# Redesigning a minibinder for an acyl dehydratase

The target, an acyl dehydratase from Actinomycetes: MGILSTEGATTLTVPHPSQAPALLGGTFTTPWFVVDDERTKDFEKASYHDEYPHAYEGEDGYGDGLVEGFHLLSLLDVLCNHSVWSEGPWIAWNYGLDNVRFVSVIRTTDPFRVHGHVREVIDRGDQGHLVVTDLRAEVRGRERPGFVATQRALWSTV

The starting binder: GDFNTAIIDIDGNEVIIMPFKPEGMPNYYYIVFATVEDEDEVEEIAEKIAEYLSENFGADIEDVEIIDDEIDIEAKR

The predicted pose of the binder on its target:
Amino acid sequence: MGILSTEGATTLTVPHPSQAPALLGGTFTTPWFVVDDERTKDFEKASYHDEYPHAYEGEDGYGDGLVEGFHLLSLLDVLCNHSVWSEGPWIAWNYGLDNVRFVSVIRTTDPFRVHGHVREVIDRGDQGHLVVTDLRAEVRGRERPGFVATQRALWSTV
Amino acid sequence: GDFNTAIIDIDGNEVIIMPFKPEGMPNYYYIVFATVEDEDEVEEIAEKIAEYLSENFGADIEDVEIIDDEIDIEAKR
């Protein structure tokens, strides 16, 4: 399934990665996204849960179409790279994550989108800029977010 | 603006406040967390966080979870 709707989506762009400081204070919103059942099974295989099953499988409400938290975090790369990016020669390295909390369950039937706010852009000299972005996953029709996180992306020109 | 993460200091402890306002919902929601250096102070720090949220955001506590030195708070306005 993937992208469900681009309604309300916004992006941040700069003409060259050396202009990353211009991102400071900027915001973006990803498209609405759905992780379908097929993708959760693919992640189960990729994470070896097909060989090492969860103890809670097949009983409570948590197992019915749940998207695993680390699966959701893996999507931040693709979601952010299509929402905040640079023209010109550019590499965004996944430097780290801070302050991750899984607040409410996102299921394969739940559309969600991620709101980003670039809180800090740290000059790293020859290595480029460390772009620090606070992220909040909105679940359609739900008051609580699905998750929150802070992403550290190292923007480099090489 | 109103959705910017706030990082504050309460008695030497870093407290992270992440505002959230979902489309079509009436309330501002706040995801708040801290790791307290002195575990014996954790409940006192949680109370000061609640006071800060009330005074600065007009937000009331929805949930408090304390595990060892970790505080997780949800609040809304």

All structures and binding outcomes here are computed, not measured.

## Phe20→Ile and Ile31→Lys

Problem: On the binder's strands, Phe20 touches target Arg136, Glu138 and Pro145, and Ile31 touches target Val103, Pro145 and Val148. Does the Phe20→Ile, Ile31→Lys variant outperform the starting design?

Solution: No, its predicted binding is far weaker. No reliable bound structure emerges; possibly lysine's charge is poorly tolerated on that nonpolar patch.

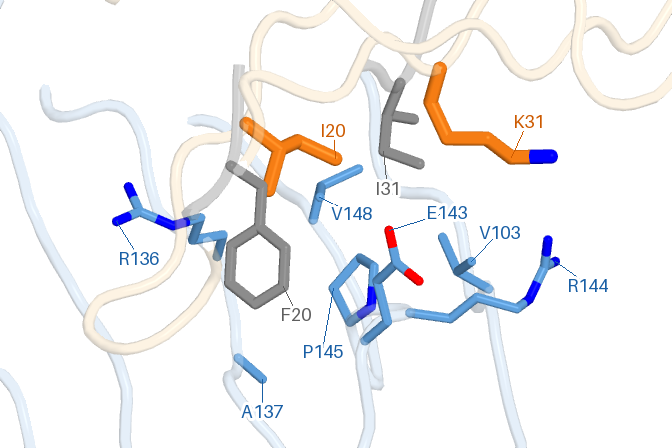
Phe20→Ile and Ile31→Lys (old gray, new orange), with target Val103, Pro145 and Val148 (blue). Here and below, any dashes link polar atoms that lie close in one sampled model; a bond that most other predictions lack is treated as absent in the text.

## Met25→Phe and Ile31→Val

Problem: Binder loop residue Met25 lies against target Gly141 and Arg142. Is Met25→Phe, with Ile31→Val at the nonpolar patch, likely to make the binder stickier?

Solution: Yes, likely stickier, and this becomes the running best. Phe25 also reaches target Glu143, which loses its hydrogen bond to binder Asn27, while Val31 releases target Val103. The ring may cover the target loop better.

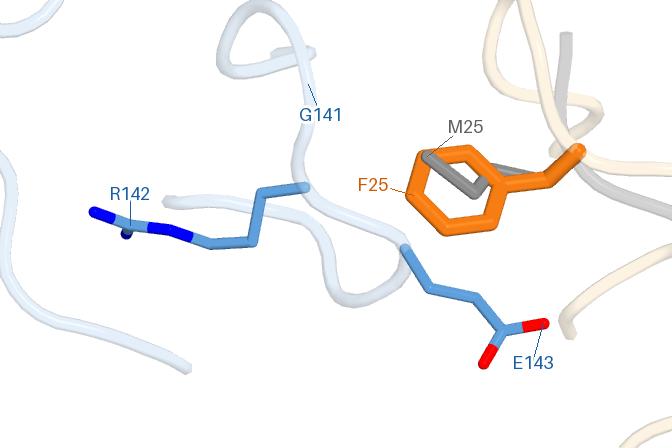
Met25→Phe with target Gly141, Arg142 and Glu143.

## Glu23→Lys and Phe25→Pro

Problem: In Phe25's loop, binder Glu23 forms a salt bridge with target Arg113 and a backbone hydrogen bond to target Glu138. Does the Glu23→Lys, Phe25→Pro variant retain less affinity than the running best?

Solution: Yes, far less is predicted. Neither new residue keeps a lasting contact. Arg113 probably repels lysine, and proline may distort the loop.

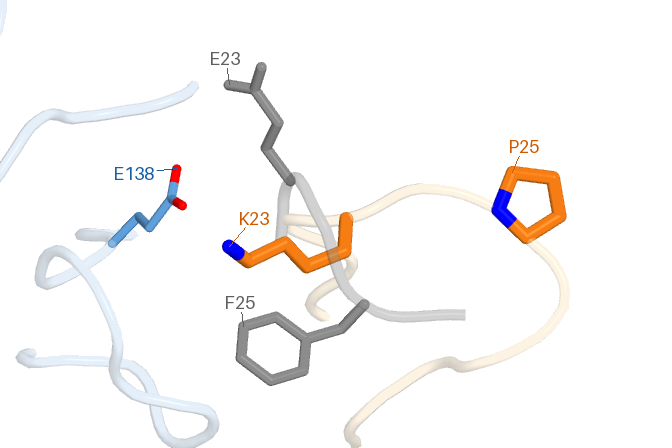
Glu23→Lys and Phe25→Pro with target Glu138, the old binder overlaid on the new pose.

## Phe3→Gln and Ile7→Gln

Problem: Binder loop residue Phe3 rests on target His115 and Arg136, and strand residue Ile7 on target Arg119. Does the Phe3→Gln, Ile7→Gln variant outperform the running best?

Solution: No, it is predicted to underperform. Gln3 keeps only the backbone hydrogen bond to Arg136, and Gln7 grazes Arg119, suggesting a cost from lost packing.

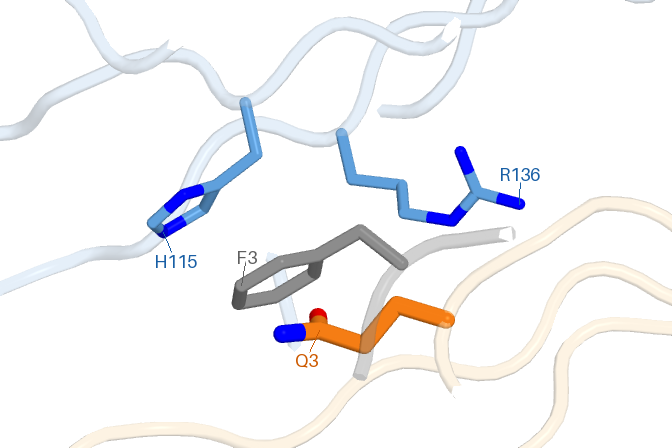
Phe3→Gln with target His115 and Arg136.

## Phe3→Glu and Asp72→Gln

Problem: Binder strand residue Asp72 forms a salt bridge with target Arg101. Is Asp72→Gln, with Phe3→Glu beside target His115, likely to make the binder stickier?

Solution: No, likely less sticky. Glu3 keeps just its backbone bond, and neutral Gln72 hardly meets Arg101. Losing the charge pair plausibly contributes.

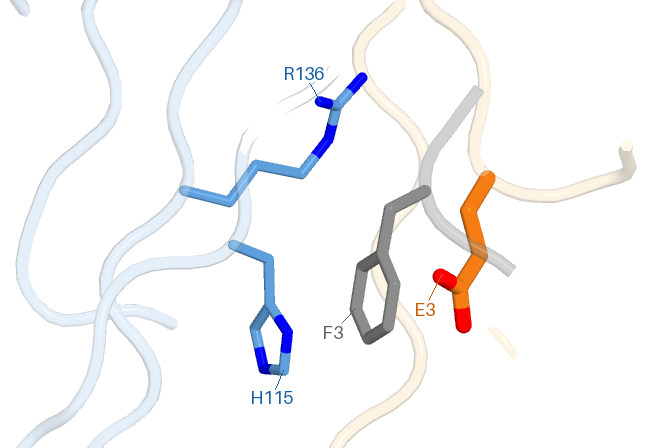
Phe3→Glu with target His115 and Arg136.

## Phe3→Lys and Val42→Ala

Problem: Unlike Phe3, binder helix residue Val42 has no persistent target contact. Does the Phe3→Lys, Val42→Ala variant retain less affinity?

Solution: No, predicted affinity is about the same, and neither replacement is kept. Lys3 preserves the backbone bond to target Arg136, and Ala42 stays off the interface, so the ring appears dispensable.

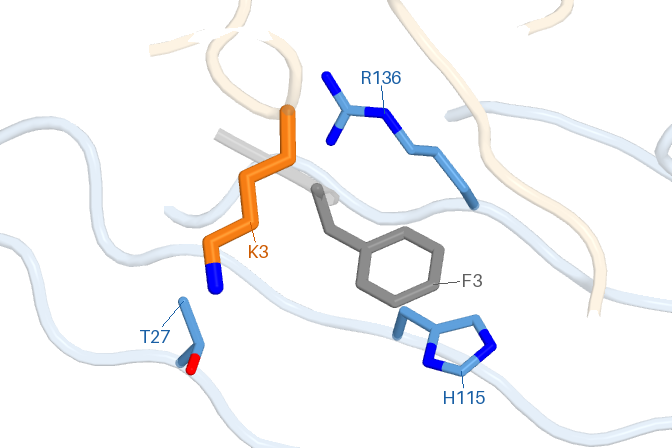
Phe3→Lys with target Thr27, His115 and Arg136.

## Phe3→Tyr and Phe20→Tyr

Problem: Binder Phe3 and Phe20 both lean on target Arg136. Does adding hydroxyls through Phe3→Tyr and Phe20→Tyr outperform the running best?

Solution: No, the variant underperforms in the model. Tyr3 keeps its contacts. Tyr20 trades packing on target Glu138 for a hydrogen bond to target Glu143's backbone, and binder Glu70 loses its salt bridge to target Arg101. The new bond may not repay these losses.

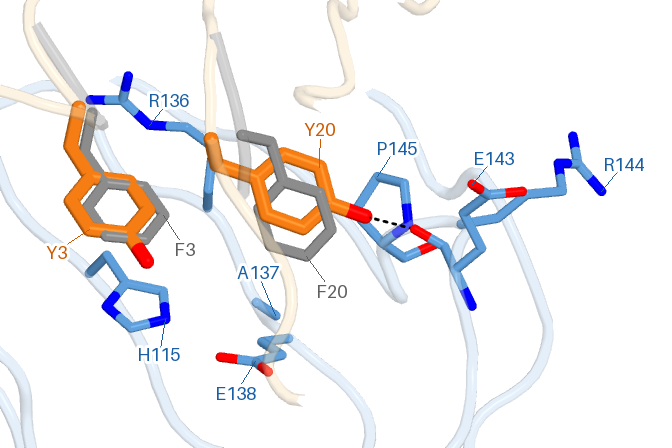
Phe3→Tyr and Phe20→Tyr with target His115, Arg136 and Glu143.

## Phe3→Leu and Thr5→Ser

Problem: In Phe3's loop, binder Thr5 hydrogen-bonds to target Asp134, Arg136 and, through its backbone, His117. Are Phe3→Leu and Thr5→Ser likely to make the binder stickier?

Solution: No, likely unchanged, so the running best stands. Leu3 keeps only its backbone bond. Ser5 exchanges the Arg136 bond for another to His117, perhaps an even trade.

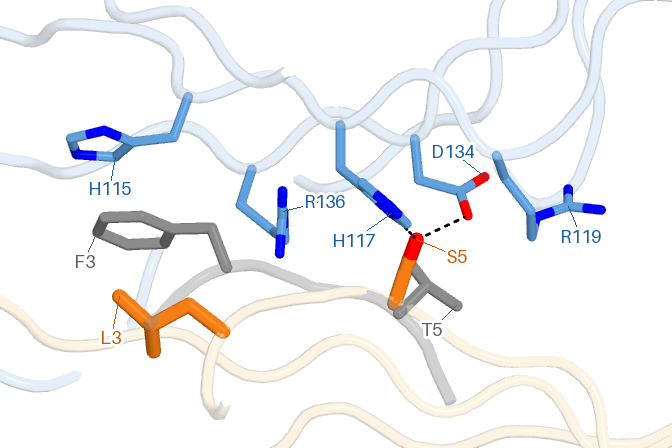
Phe3→Leu and Thr5→Ser with target His117, Asp134 and Arg136.

## Ile16→Val and Phe20→Trp

Problem: On one binder strand, Ile16 skims target Asn99 and Phe20 covers target Arg136, Glu138 and Pro145. Does the Ile16→Val, Phe20→Trp variant retain less affinity?

Solution: Yes, it is predicted to retain less. Val16 settles against Asn99 and Trp20 adds target His115, so the contacts do not explain the decline.

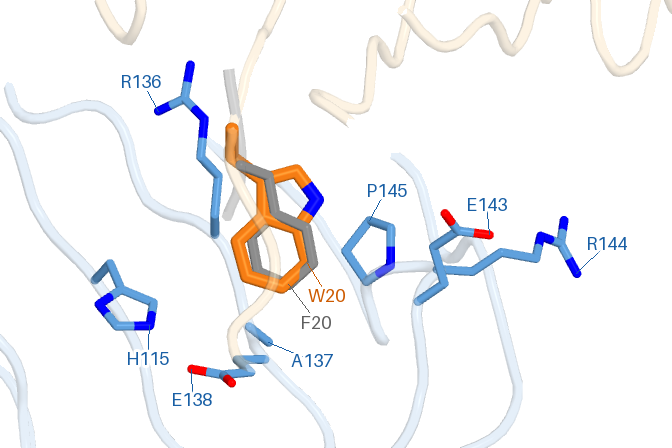
Phe20→Trp with target His115, Arg136, Glu138 and Pro145.

## Glu23→Arg and Asn27→Gln

Problem: In the binder loop, Glu23 pairs with target Arg113 and Asn27 brushes target Glu143. Does the Glu23→Arg, Asn27→Gln variant outperform the running best?

Solution: No, it is predicted to underperform by far. Gln27 remains marginal, while Arg23 puts positive charge beside Arg113 and loses the backbone bond to target Glu138. As with lysine, repulsion seems likely.

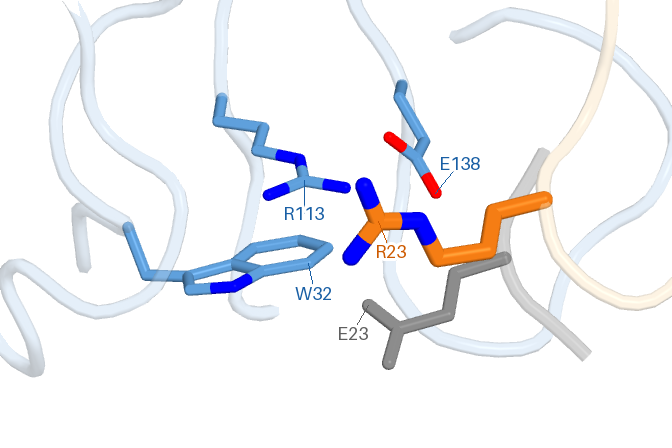
Glu23→Arg with target Trp32, Arg113 and Glu138.

## Gly1→Met and Phe33→Ile

Problem: The binder's terminal Gly1 has no stable contact, and strand residue Phe33 meets target Asn99 and Arg101. Are Gly1→Met and Phe33→Ile likely to make the binder stickier?

Solution: No, likely unchanged, and neither is kept. Met1 reaches target His115, and Ile33 preserves the ring's contacts, suggesting that position 33 need not be aromatic.

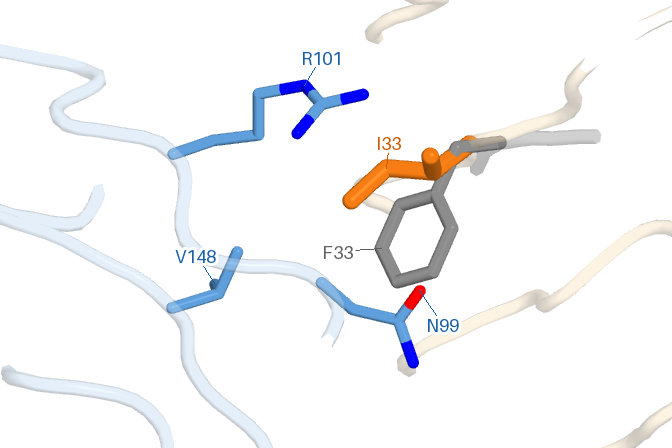
Phe33→Ile with target Asn99, Arg101 and Val148.

## Thr5→Ser and Met18→Phe

Problem: Binder strand residue Met18 shares target Asp134 and Arg136 with binder Thr5 and also touches target Val148. Does the Thr5→Ser, Met18→Phe variant retain less affinity?

Solution: No, it is predicted to hold more and becomes the running best. Phe18 adds target Asn99 and Ala149, and Ser5's hydroxyl bonds to target His117. The flat ring may cover the target's strands better, though neither replacement is tested alone.

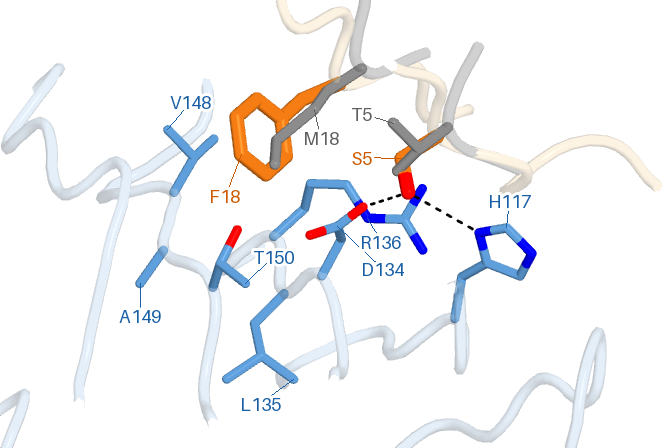
Thr5→Ser and Met18→Phe with target His117, Asp134, Val148 and Ala149.

## Asn27→Leu and Glu74→Gln

Problem: Binder Asn27 scarcely reaches target Glu143, while strand residue Glu74 forms a salt bridge with target Arg144. Does the Asn27→Leu, Glu74→Gln variant outperform the running best?

Solution: No, it is expected to underperform. Leu27 stays peripheral, and Gln74 offers Arg144 a hydrogen bond, probably a poor substitute for charge pairing.

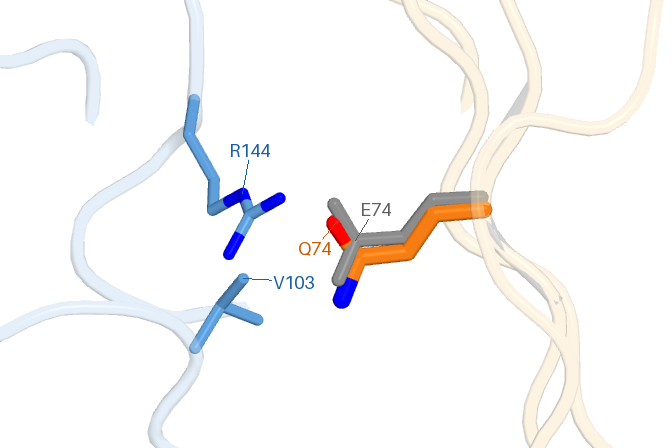
Glu74→Gln with target Val103 and Arg144.

## Phe18→Met and Glu74→Arg

Problem: Binder Phe18 spans the target strands around Val148, and binder Glu74 pairs with target Arg144. Are Phe18→Met and Glu74→Arg likely to make the binder stickier?

Solution: No, likely less sticky. Met18 loses target Asn99 and Ala149, and Arg74 faces the like-charged Arg144. Both may hurt, although binder Asp63 now pairs with Arg144.

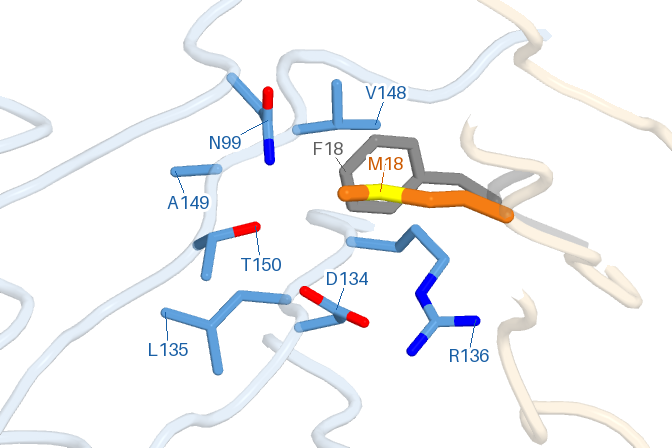
Phe18→Met with target Asn99, Val148 and Ala149.

## Ser5→Thr and Phe25→Ala

Problem: Binder Ser5 bonds to target His117 and Asp134, and binder Phe25 covers target Gly141 through Glu143. Does the Ser5→Thr, Phe25→Ala variant retain less affinity?

Solution: Yes, its computed affinity falls. Thr5 swaps His117 for target Arg136, and Ala25 loses touch with the target, presumably because it is too short.

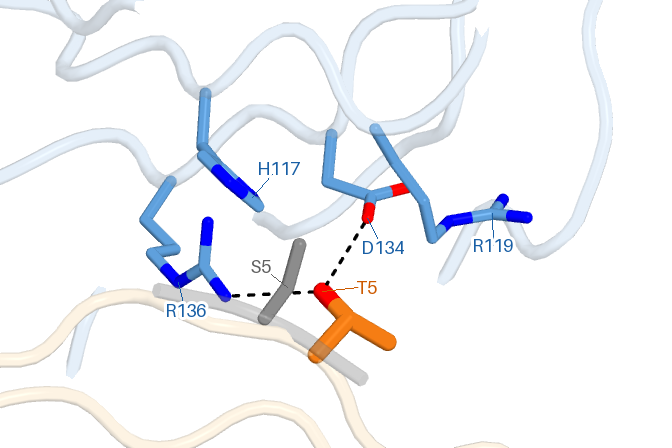
Ser5→Thr with target His117, Asp134 and Arg136.

## Phe18→Trp and Glu74→Arg

Problem: Binder Phe18's neighbours include target Asn99 and Arg136, while binder Glu74 offsets target Arg144's charge. Does the Phe18→Trp, Glu74→Arg variant outperform the running best?

Solution: No, its modelled binding is far weaker. Trp18 leaves Asn99 and Arg136 for target Leu135 and Thr150, while Arg74 touches target Val103 and again confronts Arg144. An oversized ring may compound the repulsion.

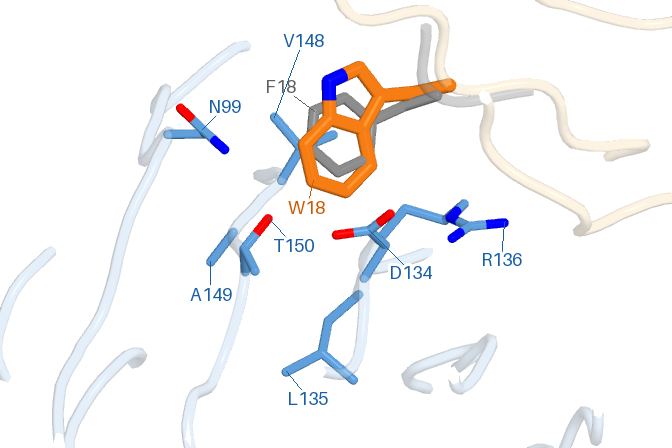
Phe18→Trp with target Leu135, Val148 and Thr150.

## Phe20→Leu and Phe33→Val

Problem: Binder Phe20 now rests on target Arg136 and Pro145, and binder Phe33 on target Asn99, Arg101 and Val148. Are Phe20→Leu and Phe33→Val likely to make the binder stickier?

Solution: Yes, likely stickier, and both are kept. Leu20 meets target Glu138 and Pro145, and Val33 only Arg101. Binder Pro22 gains packing against Glu138, and binder Asp72 against Arg101, so smaller side chains may let the surfaces settle closer.

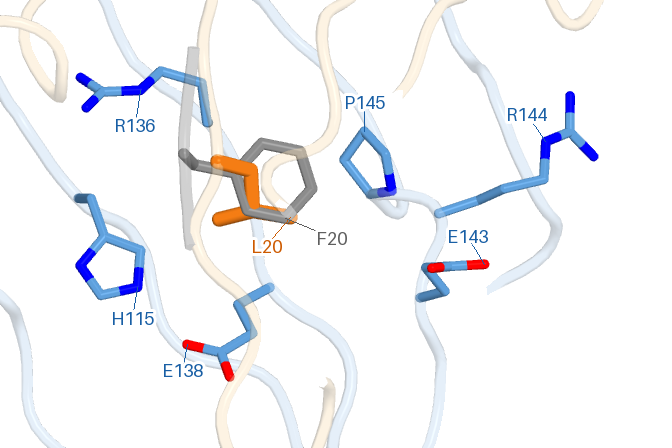
Phe20→Leu with target Arg136, Glu138 and Pro145.

## What the predictions favor

The overall best carries Thr5→Ser, Met18→Phe, Phe20→Leu, Met25→Phe, Ile31→Val and Phe33→Val, and is predicted to bind far better than the start.

Its sequence: GDFNSAIIDIDGNEVIIFPLKPEGFPNYYYVVVATVEDEDEVEEIAEKIAEYLSENFGADIEDVEIIDDEIDIEAKR

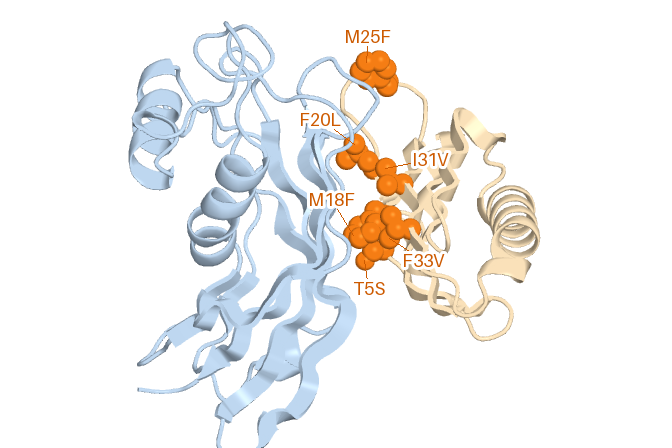
The final complex, target pale blue and binder pale orange, with replaced side chains as orange spheres.

Because replacements come in pairs, preferences at single positions are inferences. The predictions favor phenylalanine at binder position 18, across the target's strands, and at 25, against its Gly141 to Glu143 loop. They favor modest aliphatic side chains at 20, 31 and 33, and a small hydrogen-bonding residue at 5. Acidic residues at 23, 72 and 74 complement target Arg113, Arg101 and Arg144, respectively. Position 3 appears more tolerant, since its backbone does the bonding.

The predictions disfavor reversing the charge at 23 or 74 and neutralizing it at 72 or 74. They also count against lysine at 31, proline or alanine at 25, glutamine at 7, and side chains larger than phenylalanine at 18 or 20.